# Reading a minibinder's interface with a Nudix hydrolase domain

The surface our binder covers belongs to a bacterial Nudix hydrolase domain-containing protein. It consists largely of loops, where prolines and other nonpolar residues lie beside charged side chains, with neighbouring strands and helices completing the site.

The target sequence: MKSTSFKNHISVDCVIFGYNEEENKLEVLLIEQKEPSQNSSHPYVPQFALPGDLVNEEESLDDAAVRVLKELTHVEGLHLRQFFSFGDPMRVKQEKDIEWLKFYRSDPDARVITVSYYTLVRKEMINPEPGSFAKNVVWRNIKRVPPLAFDHNQIVKKATEDIKDRIYQNHIAHQLLPKKFTLRQLQNLYEVVLNTEFDKRNFVKRIKKDEELIPLAEKQKGVMHKPAQLYSFKMKKKK

The starting design, a helical minibinder of 68 residues: MKAEEQLKALLDRVENEKLSPEELIAIQYAALDILEKGYAGDDTDEQFARAAKLVEQIWMATFRKLKQ

Structure prediction before any mutation:
């Protein structure tokens, strides 16, 4: 017997984490969606969303994620990690989302399954600008993410959990710190990502199990306190 | 008036007053604005979560009224 066919569309959504070292915050890149036309009979609630859109028939999921991020935010050149998919049948069926879908989608009633991506970047290394259906782009502290379009709050939460699970093993800190850093900078980053505070001595013991830190001859400069020892990560791991 | 109290007051207005469609939409925008501007500095994660839930409740209530 043939499978029953039904309309499923596939989308991608991107969680771009930006480390704001100056404020010691982990932030997420959001777009503000453009309003639908005045011909809409249903009111539109102003909404923030993750950068995301439907996958075109002729492209891979990875290519779609790169394209969508570039179209909505003008960000490119990032390595996006696919981390989860979200397929609740009602994820795009909420009242707050209906008018946007009617205006921007050829089939607003279609079930949409999304494949989600994340990456982490030092916030100052990119300069997002709005494009396509993005009215604006904004950074928000991951602890202060407002209600988002669709199920995007759940996507951000899941991505945040994934980076917590991976921080010790996947060189996330290498992407988010300068080449030369203090142990305080390293600890601050881990505390922000894990949403906790560490005893300094215990933290140093723990991190050295997973990372080889190279002490540098130079010390921290331009600070109001005693200059701290600088370190770098070893560039190459044998395993 | 504190942001959480402002949001509770908005929800009360939506539930208990006869509001025009224009007023309901204005409340949706105001609720989001209060959340974005009212939770900075030393607010706790729990305080923000309660406020975000109130915003969702306001939106749900306003949508129910707008459908009528």
């Amino acid at each position: 017997m043939k499978s029953t066919s039904f309309k499923n569309h596939i989308s991608v959504d991107c969680v771009i984490f930006g480390y704001n070292e100056e404020e010691n915050k982990l932030e997420v890149l959001l777009i503000e969606q453009k309003e639908p036309s005045q011909n809409s009979s249903h009111p539109y609630v102003p909404q923030f969303a993750l950068p995301g859109d439907l996958v075109n028939e002729e492209e891979s999921l990875d290519d779609a994620a790169v394209r969508v991020l570039k179209e909505l935010t003008h960000v490119e050149g990032l390595h996006l990690r696919q981390f989860f998919s979200f397929g609740d049948p009602m994820r795009v069926k909420q009242e707050k989302d209906i008018e946007w879908l009617k205006f921007y989608r050829s089939d607003p009633d279609a079930r949409v399954i999304t494949v989600s991506y994340y990456t982490l970047v030092r916030k100052e290394m990119i300069n997002p600008e709005p494009g396509s259906f993005a009215k604006n782009v904004v950074w928000r502290n991951i602890k202060r993410v407002p209600p988002l379009a669709f199920d995007h709050n759940q996507i951000v939460k899941k991505a945040t959990e994934d980076i917590k699970d991976r921080i010790y093993q996947n060189h996330i800190a290498h992407q988010l710190l300068p080449k030369k850093f203090t142990l305080r900078q390293l600890q601050n980053l881990y505390e922000v990502v894990l949403n906790t505070e560490f005893d300094k001595r215990n933290f140093v013991k723990r991190i050295k199990k997973d990372e080889e830190l190279i002490p540098l001859a130079e010390k921290q400069k331009g600070v109001m306190h005693k200059p701290a020892q600088l370190y770098s990560f070893k560039m190459k791991k044998k395993k | 008036m504190k942001a959480e109290e402002q949001l509770k007051a908005l929800l009360d207005r939506v539930e208990n007053e006869k509001l025009s469609p224009e007023e309901l939409i204005a409340i949706q925008y105001a609720a989001l604005d209060i959340l974005e501007k009212g939770y900075a500095g030393d607010d706790t994660d729990e305080q923000f979560a309660r406020a975000a839930k109130l915003v969702e409740q306001i939106w749900m209530a306003t949508f129910r009224k707008l459908k009528q």

All structures and binding effects here are computed rather than measured, and they may be mistaken. Each variant adds a mutation to the working design, the best so far, and is compared with it.

## Asp45 to Gln

What should we expect from changing Asp45 to Gln in the binder's third helix? Predicted binding is comparable to that of the starting design. The aspartate forms a salt bridge with the target's Arg144, whereas neutral glutamine rests against the neighbouring Lys143. The bridge appears replaceable, but nothing is gained, so Asp45 stays.

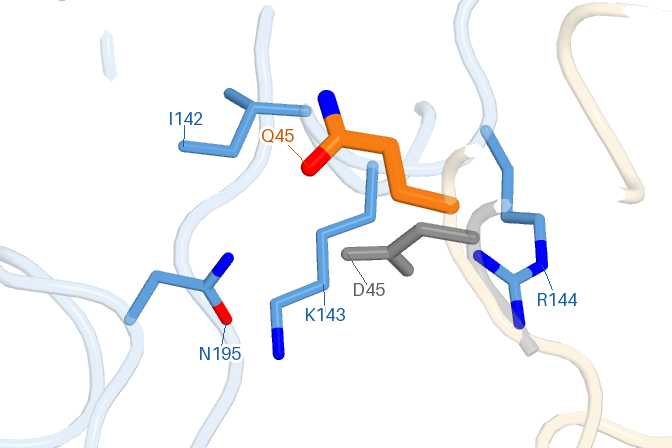
Asp45 to Gln near the target's Lys143 and Arg144, with the old side chain gray, the new one orange and target residues blue. Only one of the repeated predictions is pictured each time, with dashes for its possible hydrogen bonds; the discussion ignores those that don't recur across predictions.

## Thr44 to Ser

How does Thr44 to Ser, in the binder loop before that helix, affect complex formation? It is predicted to make little difference. Both residues only graze the target's Arg144, so the methyl group that serine lacks probably contributes little. We keep threonine.

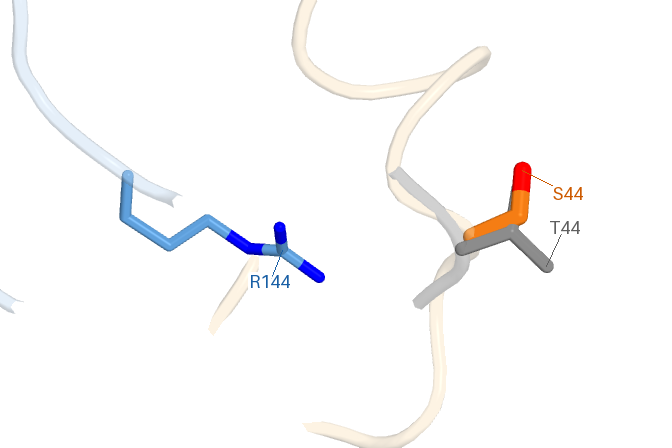
Thr44 to Ser beside the target's Arg144.

## Lys67 to Gln

Does the binder keep, gain or lose binding with Lys67 to Gln? It is expected to keep it. At the end of the third helix, lysine lies against the target's Glu95 and pairs with its charge, while glutamine merely brushes the target's Ile98. Water may compete well enough to make this salt bridge worth little. Lys67 remains.

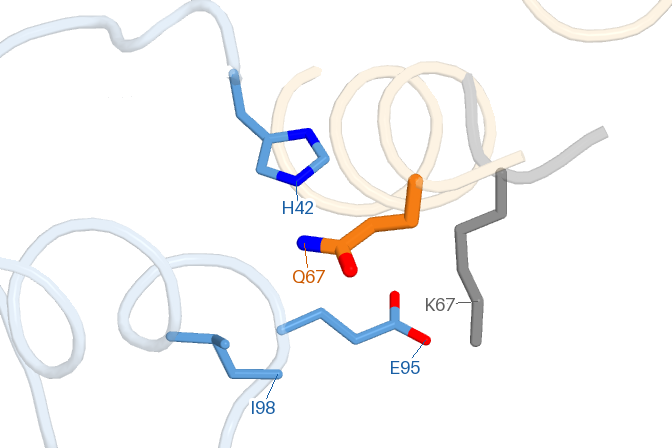
Lys67 to Gln with the target's His42, Glu95 and Ile98.

## Glu36 to Asp

Is the target bound less tightly after Glu36 to Asp in the binder's second helix? No, the prediction is about equally tight binding. The shorter acid still forms a salt bridge with the target's Arg140. The binder's Tyr29 and Leu32 lose their packing against the target's Pro46 and Phe48, respectively, at no evident net cost. Glu36 stays.

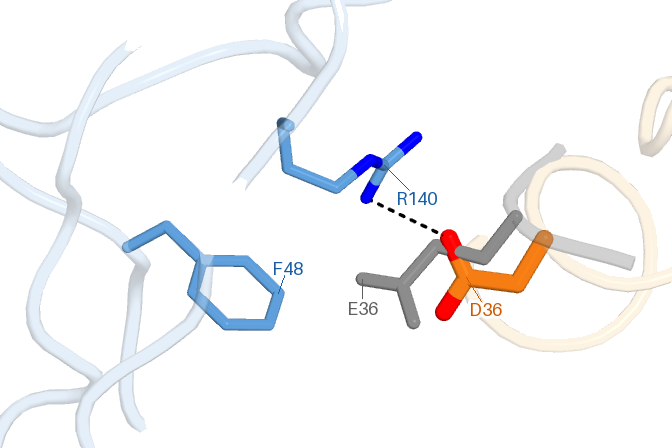
Glu36 to Asp near the target's Phe48 and Arg140.

## Leu35 to Trp

What is the likely result of Leu35 to Trp, also in the second helix? Predicted binding is impaired relative to the working design. Leucine sits against the ring of the target's Pro146, a good nonpolar match. Tryptophan may be too bulky there, though the variant cannot be placed reliably enough to tell.

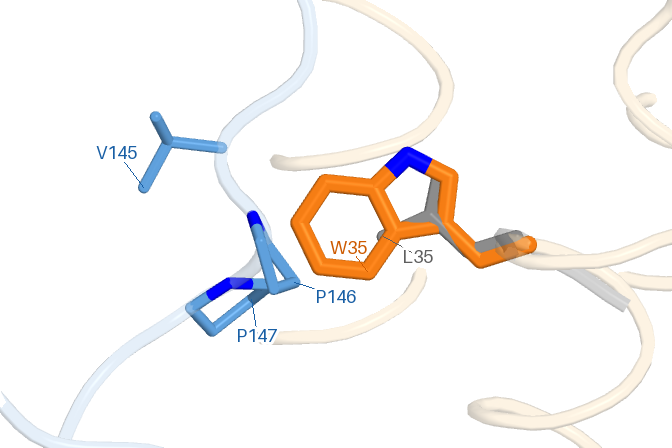
Leu35 to Trp, laid onto the earlier design's pose, with the target's Val145, Pro146 and Pro147.

## Leu35 to Ala

What does Leu35 to Ala do to complex formation? It is predicted to be strongly disfavoured. No dependable bound structure emerges, but a lone methyl group presumably cannot cover the target's Pro146 as leucine does. With both a larger and a smaller residue faring worse, size seems to matter here, and we retain Leu35.

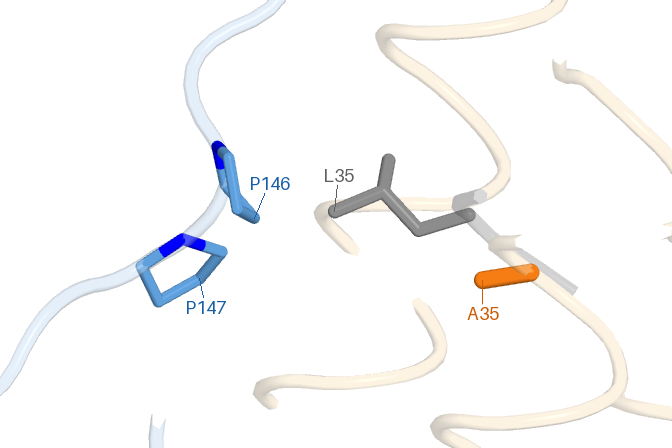
Leu35 to Ala beside the target's Pro146 and Pro147.

## Ala52 to Phe

Would you expect Ala52 to Phe, in the binder's third helix, to keep, gain or lose binding? A gain is predicted. Alanine scarcely reaches the target's Pro147, whereas phenylalanine lies against Pro146, Pro147 and Asn153. Aromatic faces pair well with proline rings, which plausibly explains the improvement.

Elsewhere, the binder's Glu36 adds packing against the target's Arg140 and its Asp43 gains a salt bridge to the target's Arg144, while its Leu32 leaves the target's Phe48. Phe52 joins the working design.

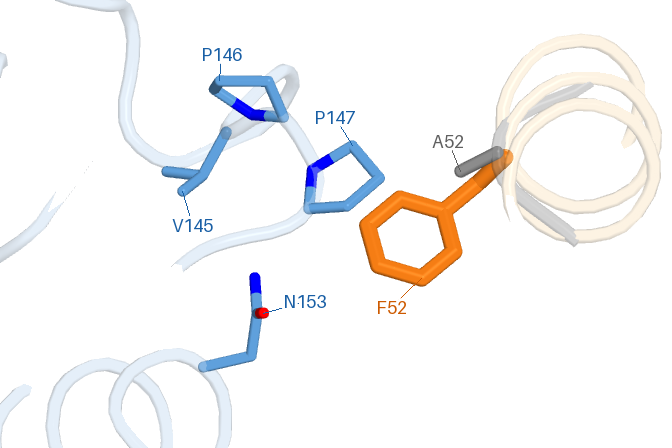
Ala52 to Phe with the target's Pro146, Pro147 and Asn153.

## Phe52 to His

Is the target held less tightly after Phe52 to His? Yes, far less tightly, according to the prediction, and the bound arrangement becomes uncertain. Histidine is aromatic too, but it is smaller and its ring nitrogens need hydrogen-bond partners. That probably makes it a poor cover for the target's Pro146 and Pro147.

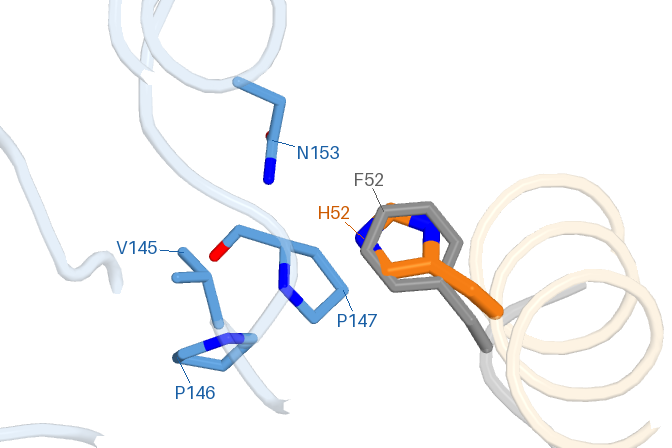
Phe52 to His near the target's Pro146, Pro147 and Asn153.

## Phe52 to Val

How should Phe52 to Val compare with the working design? Computed binding is impaired. Valine still meets the target's Pro147 but gives up Pro146 and Asn153. Being nonpolar is apparently insufficient without the reach of the ring.

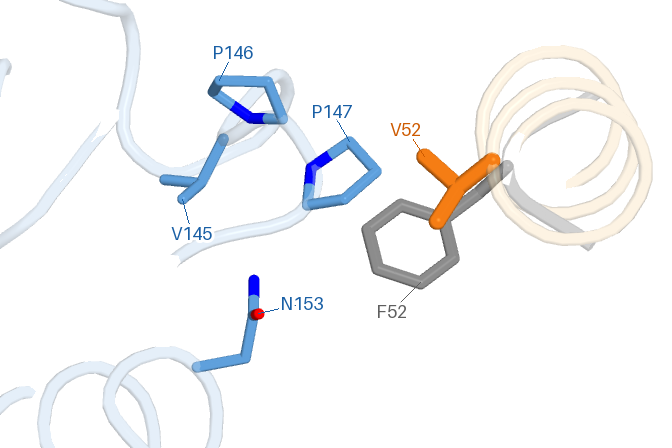
Phe52 to Val beside the target's Pro146, Pro147 and Asn153.

## Phe52 to Gln

What happens to complex formation with Phe52 to Gln? It is predicted to be heavily disfavoured. There is no trustworthy structure to inspect, but a flexible, polar amide seems a poor substitute for a flat hydrocarbon face over the target's prolines. Phe52 stays.

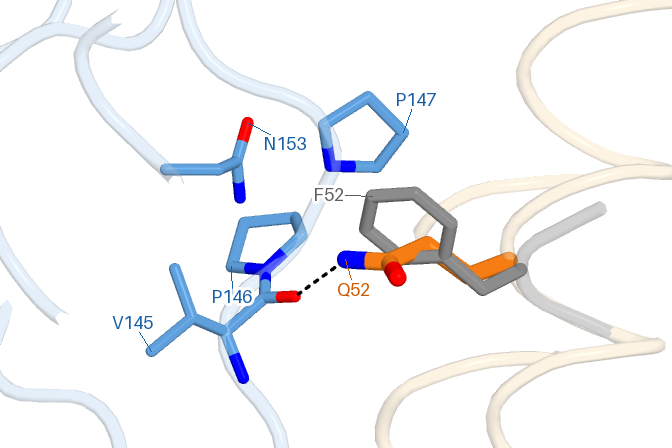
Phe52 to Gln with the target's Pro146, Pro147 and Asn153.

## Thr44 to Trp

Is binding kept, gained or lost with Thr44 to Trp in the binder's loop? A large loss is expected. Threonine hardly touches the target's Arg144, and the variant has no reliable placement, so contacts do not explain this. Since serine is tolerated, the bulky indole may crowd the interface or distort the loop. Thr44 remains.

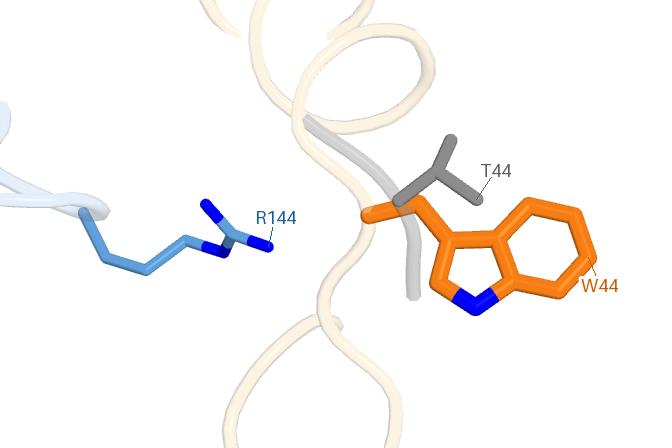
Thr44 to Trp, overlaid on the earlier design's pose, beside the target's Arg144.

## Glu36 to Trp

Does Glu36 to Trp loosen the binder's hold on the target? Yes, modelled binding is much weaker. Glutamate lies along the target's Arg140 and complements its charge. Where tryptophan would sit is unclear, but it removes the charge that aspartate preserves and adds bulk, and either could be responsible. We keep Glu36.

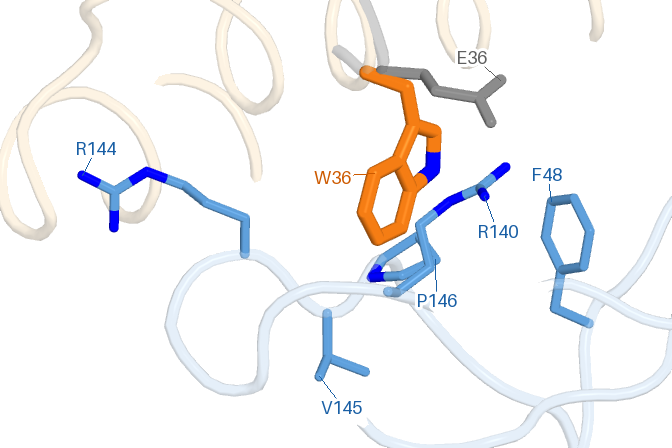
Glu36 to Trp, laid onto the earlier design's pose, near the target's Phe48, Arg140 and Arg144.

## Asp43 to Pro

What outcome would you expect from Asp43 to Pro in the binder's loop? Predicted binding is improved. Aspartate holds the target's Arg144 through a salt bridge and a backbone hydrogen bond, while proline only skims it. The binder's Asp45 also loses its bridge to that arginine.

In exchange, the binder's Glu36 and Gly41 gain backbone hydrogen bonds to Arg144, and its Asp42 pairs with the target's Lys143. Proline restricts the backbone and may settle the loop into a shape that lets these neighbours engage. The mutation is carried forward.

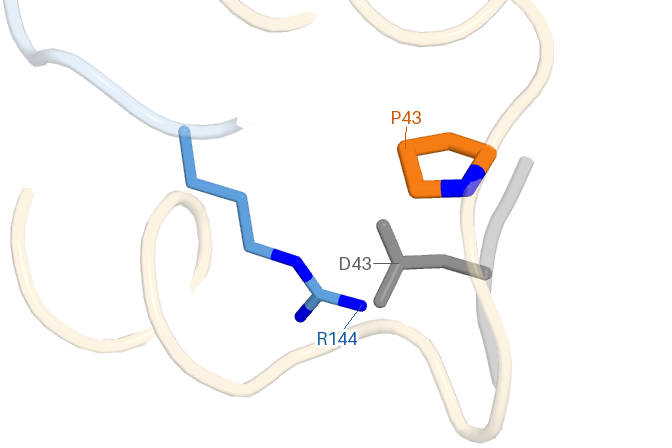
Asp43 to Pro beside the target's Arg144.

## Phe52 to Val alongside the binder's Pro43

With that proline in place, how does Phe52 to Val affect complex formation? It is predicted to be strongly disfavoured. Losing the ring's coverage of the target's Pro146, Pro147 and Asn153 is again the likely cause. This time no convincing complex is modelled, so contacts cannot tell us why the penalty is larger.

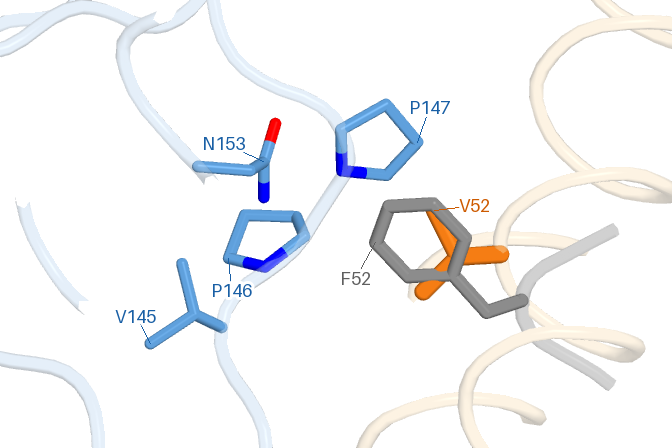
Phe52 to Val near the target's Val145, Pro146, Pro147 and Asn153.

## Phe52 to Ser

Should Phe52 to Ser keep, gain or lose binding? It is expected to lose binding. Serine makes only glancing contact with the target's Pro147. The binder's Phe48 and Phe63 gain packing against the target's Val145 and Glu99, respectively, without making up the difference. Serine costs less than valine in this design, so polarity alone cannot account for this position's preferences. Phe52 is retained.

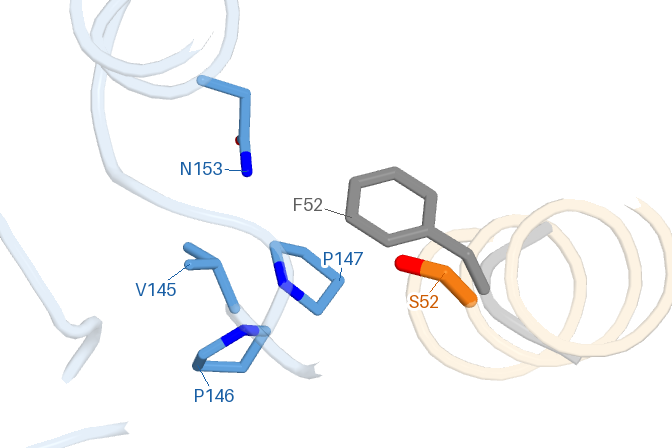
Phe52 to Ser with the target's Pro146, Pro147 and Asn153.

## Gln28 to Asn

Is the target bound less tightly after Gln28 to Asn in the binder's second helix? No, tighter binding is predicted. Glutamine brushes the target's Tyr44, Val45 and Pro46, whereas asparagine settles against Val45 and Pro46.

The binder's Tyr29, Leu32 and Thr62 also gain packing against the target's Glu32, Phe48 and Val45, respectively. Shortening the side chain by one methylene may let the surfaces fit more closely. Asn28 enters the working design.

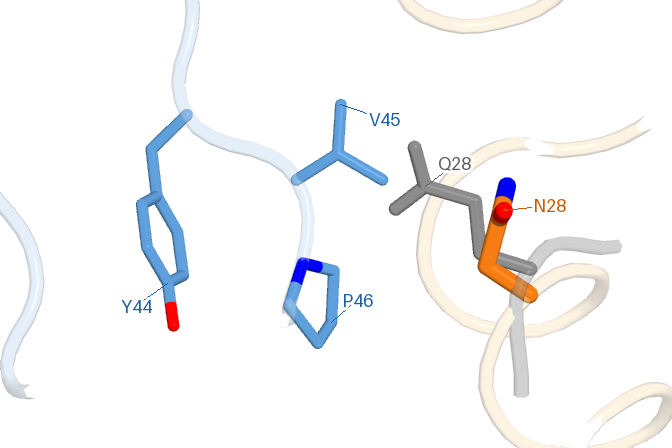
Gln28 to Asn beside the target's Tyr44, Val45 and Pro46.

## Trp59 to Gln

How should Trp59 to Gln, in the binder's third helix, compare with the working design? Computed binding is improved. Tryptophan lies against the target's Val45, Gln47 and Lys96 and donates a hydrogen bond to the backbone of its Pro46. Glutamine touches this region only lightly.

The binder's Asp42 gains a salt bridge to the target's Arg144 and its Phe63 meets the target's Lys96, while its Asn28 loses packing against the target's Val45. Removing the indole may let the binder seat better elsewhere, since the local contacts do not explain the gain. Gln59 is kept.

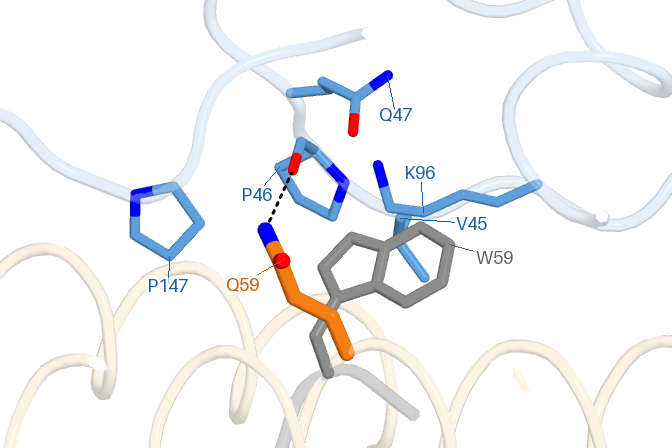
Trp59 to Gln with the target's Val45, Pro46, Gln47 and Lys96.

## The resulting design

The best design overall combines Gln28 to Asn, Asp43 to Pro, Ala52 to Phe and Trp59 to Gln. It is predicted to bind far better than the start, and its interface is modelled with confidence.

Its sequence: MKAEEQLKALLDRVENEKLSPEELIAINYAALDILEKGYAGDPTDEQFARAFKLVEQIQMATFRKLKQ

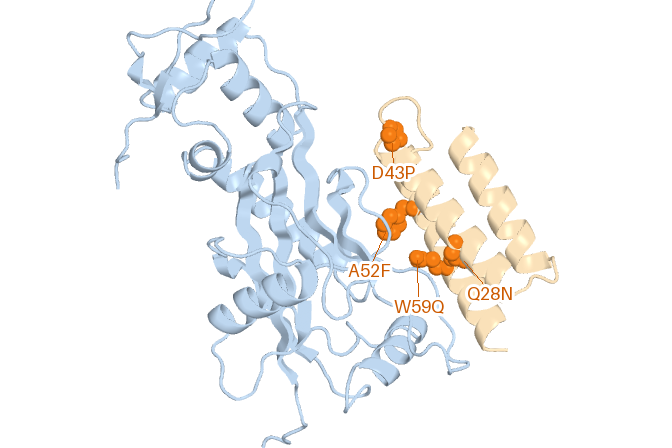
The whole final complex, with the target pale blue, the binder pale orange and side chains that differ from the start as orange spheres.

## What this target wants from a binder

Above all, the predictions favour well-fitted nonpolar cover for the target's Pro146 and Pro147: leucine at binder position 35 and phenylalanine at 52. Every alternative tried at either position fares worse.

Around the target's basic Arg140, Lys143 and Arg144, they favour an acid at binder position 36 and proline at 43, with the binder's Gly41 and Asp42 supplying polar contacts. Beside the target's Val45 and Pro46, they prefer the binder's compact Asn28, and Gln59 over tryptophan. The charges at binder positions 45 and 67 each appear dispensable in the starting design.

The predictions argue against shrinking the binder's Leu35 or Phe52, making position 52 polar, or placing tryptophan at 35, 36, 44 or 59. On this surface, a large side chain seems to help only where it suits the fit of the whole interface.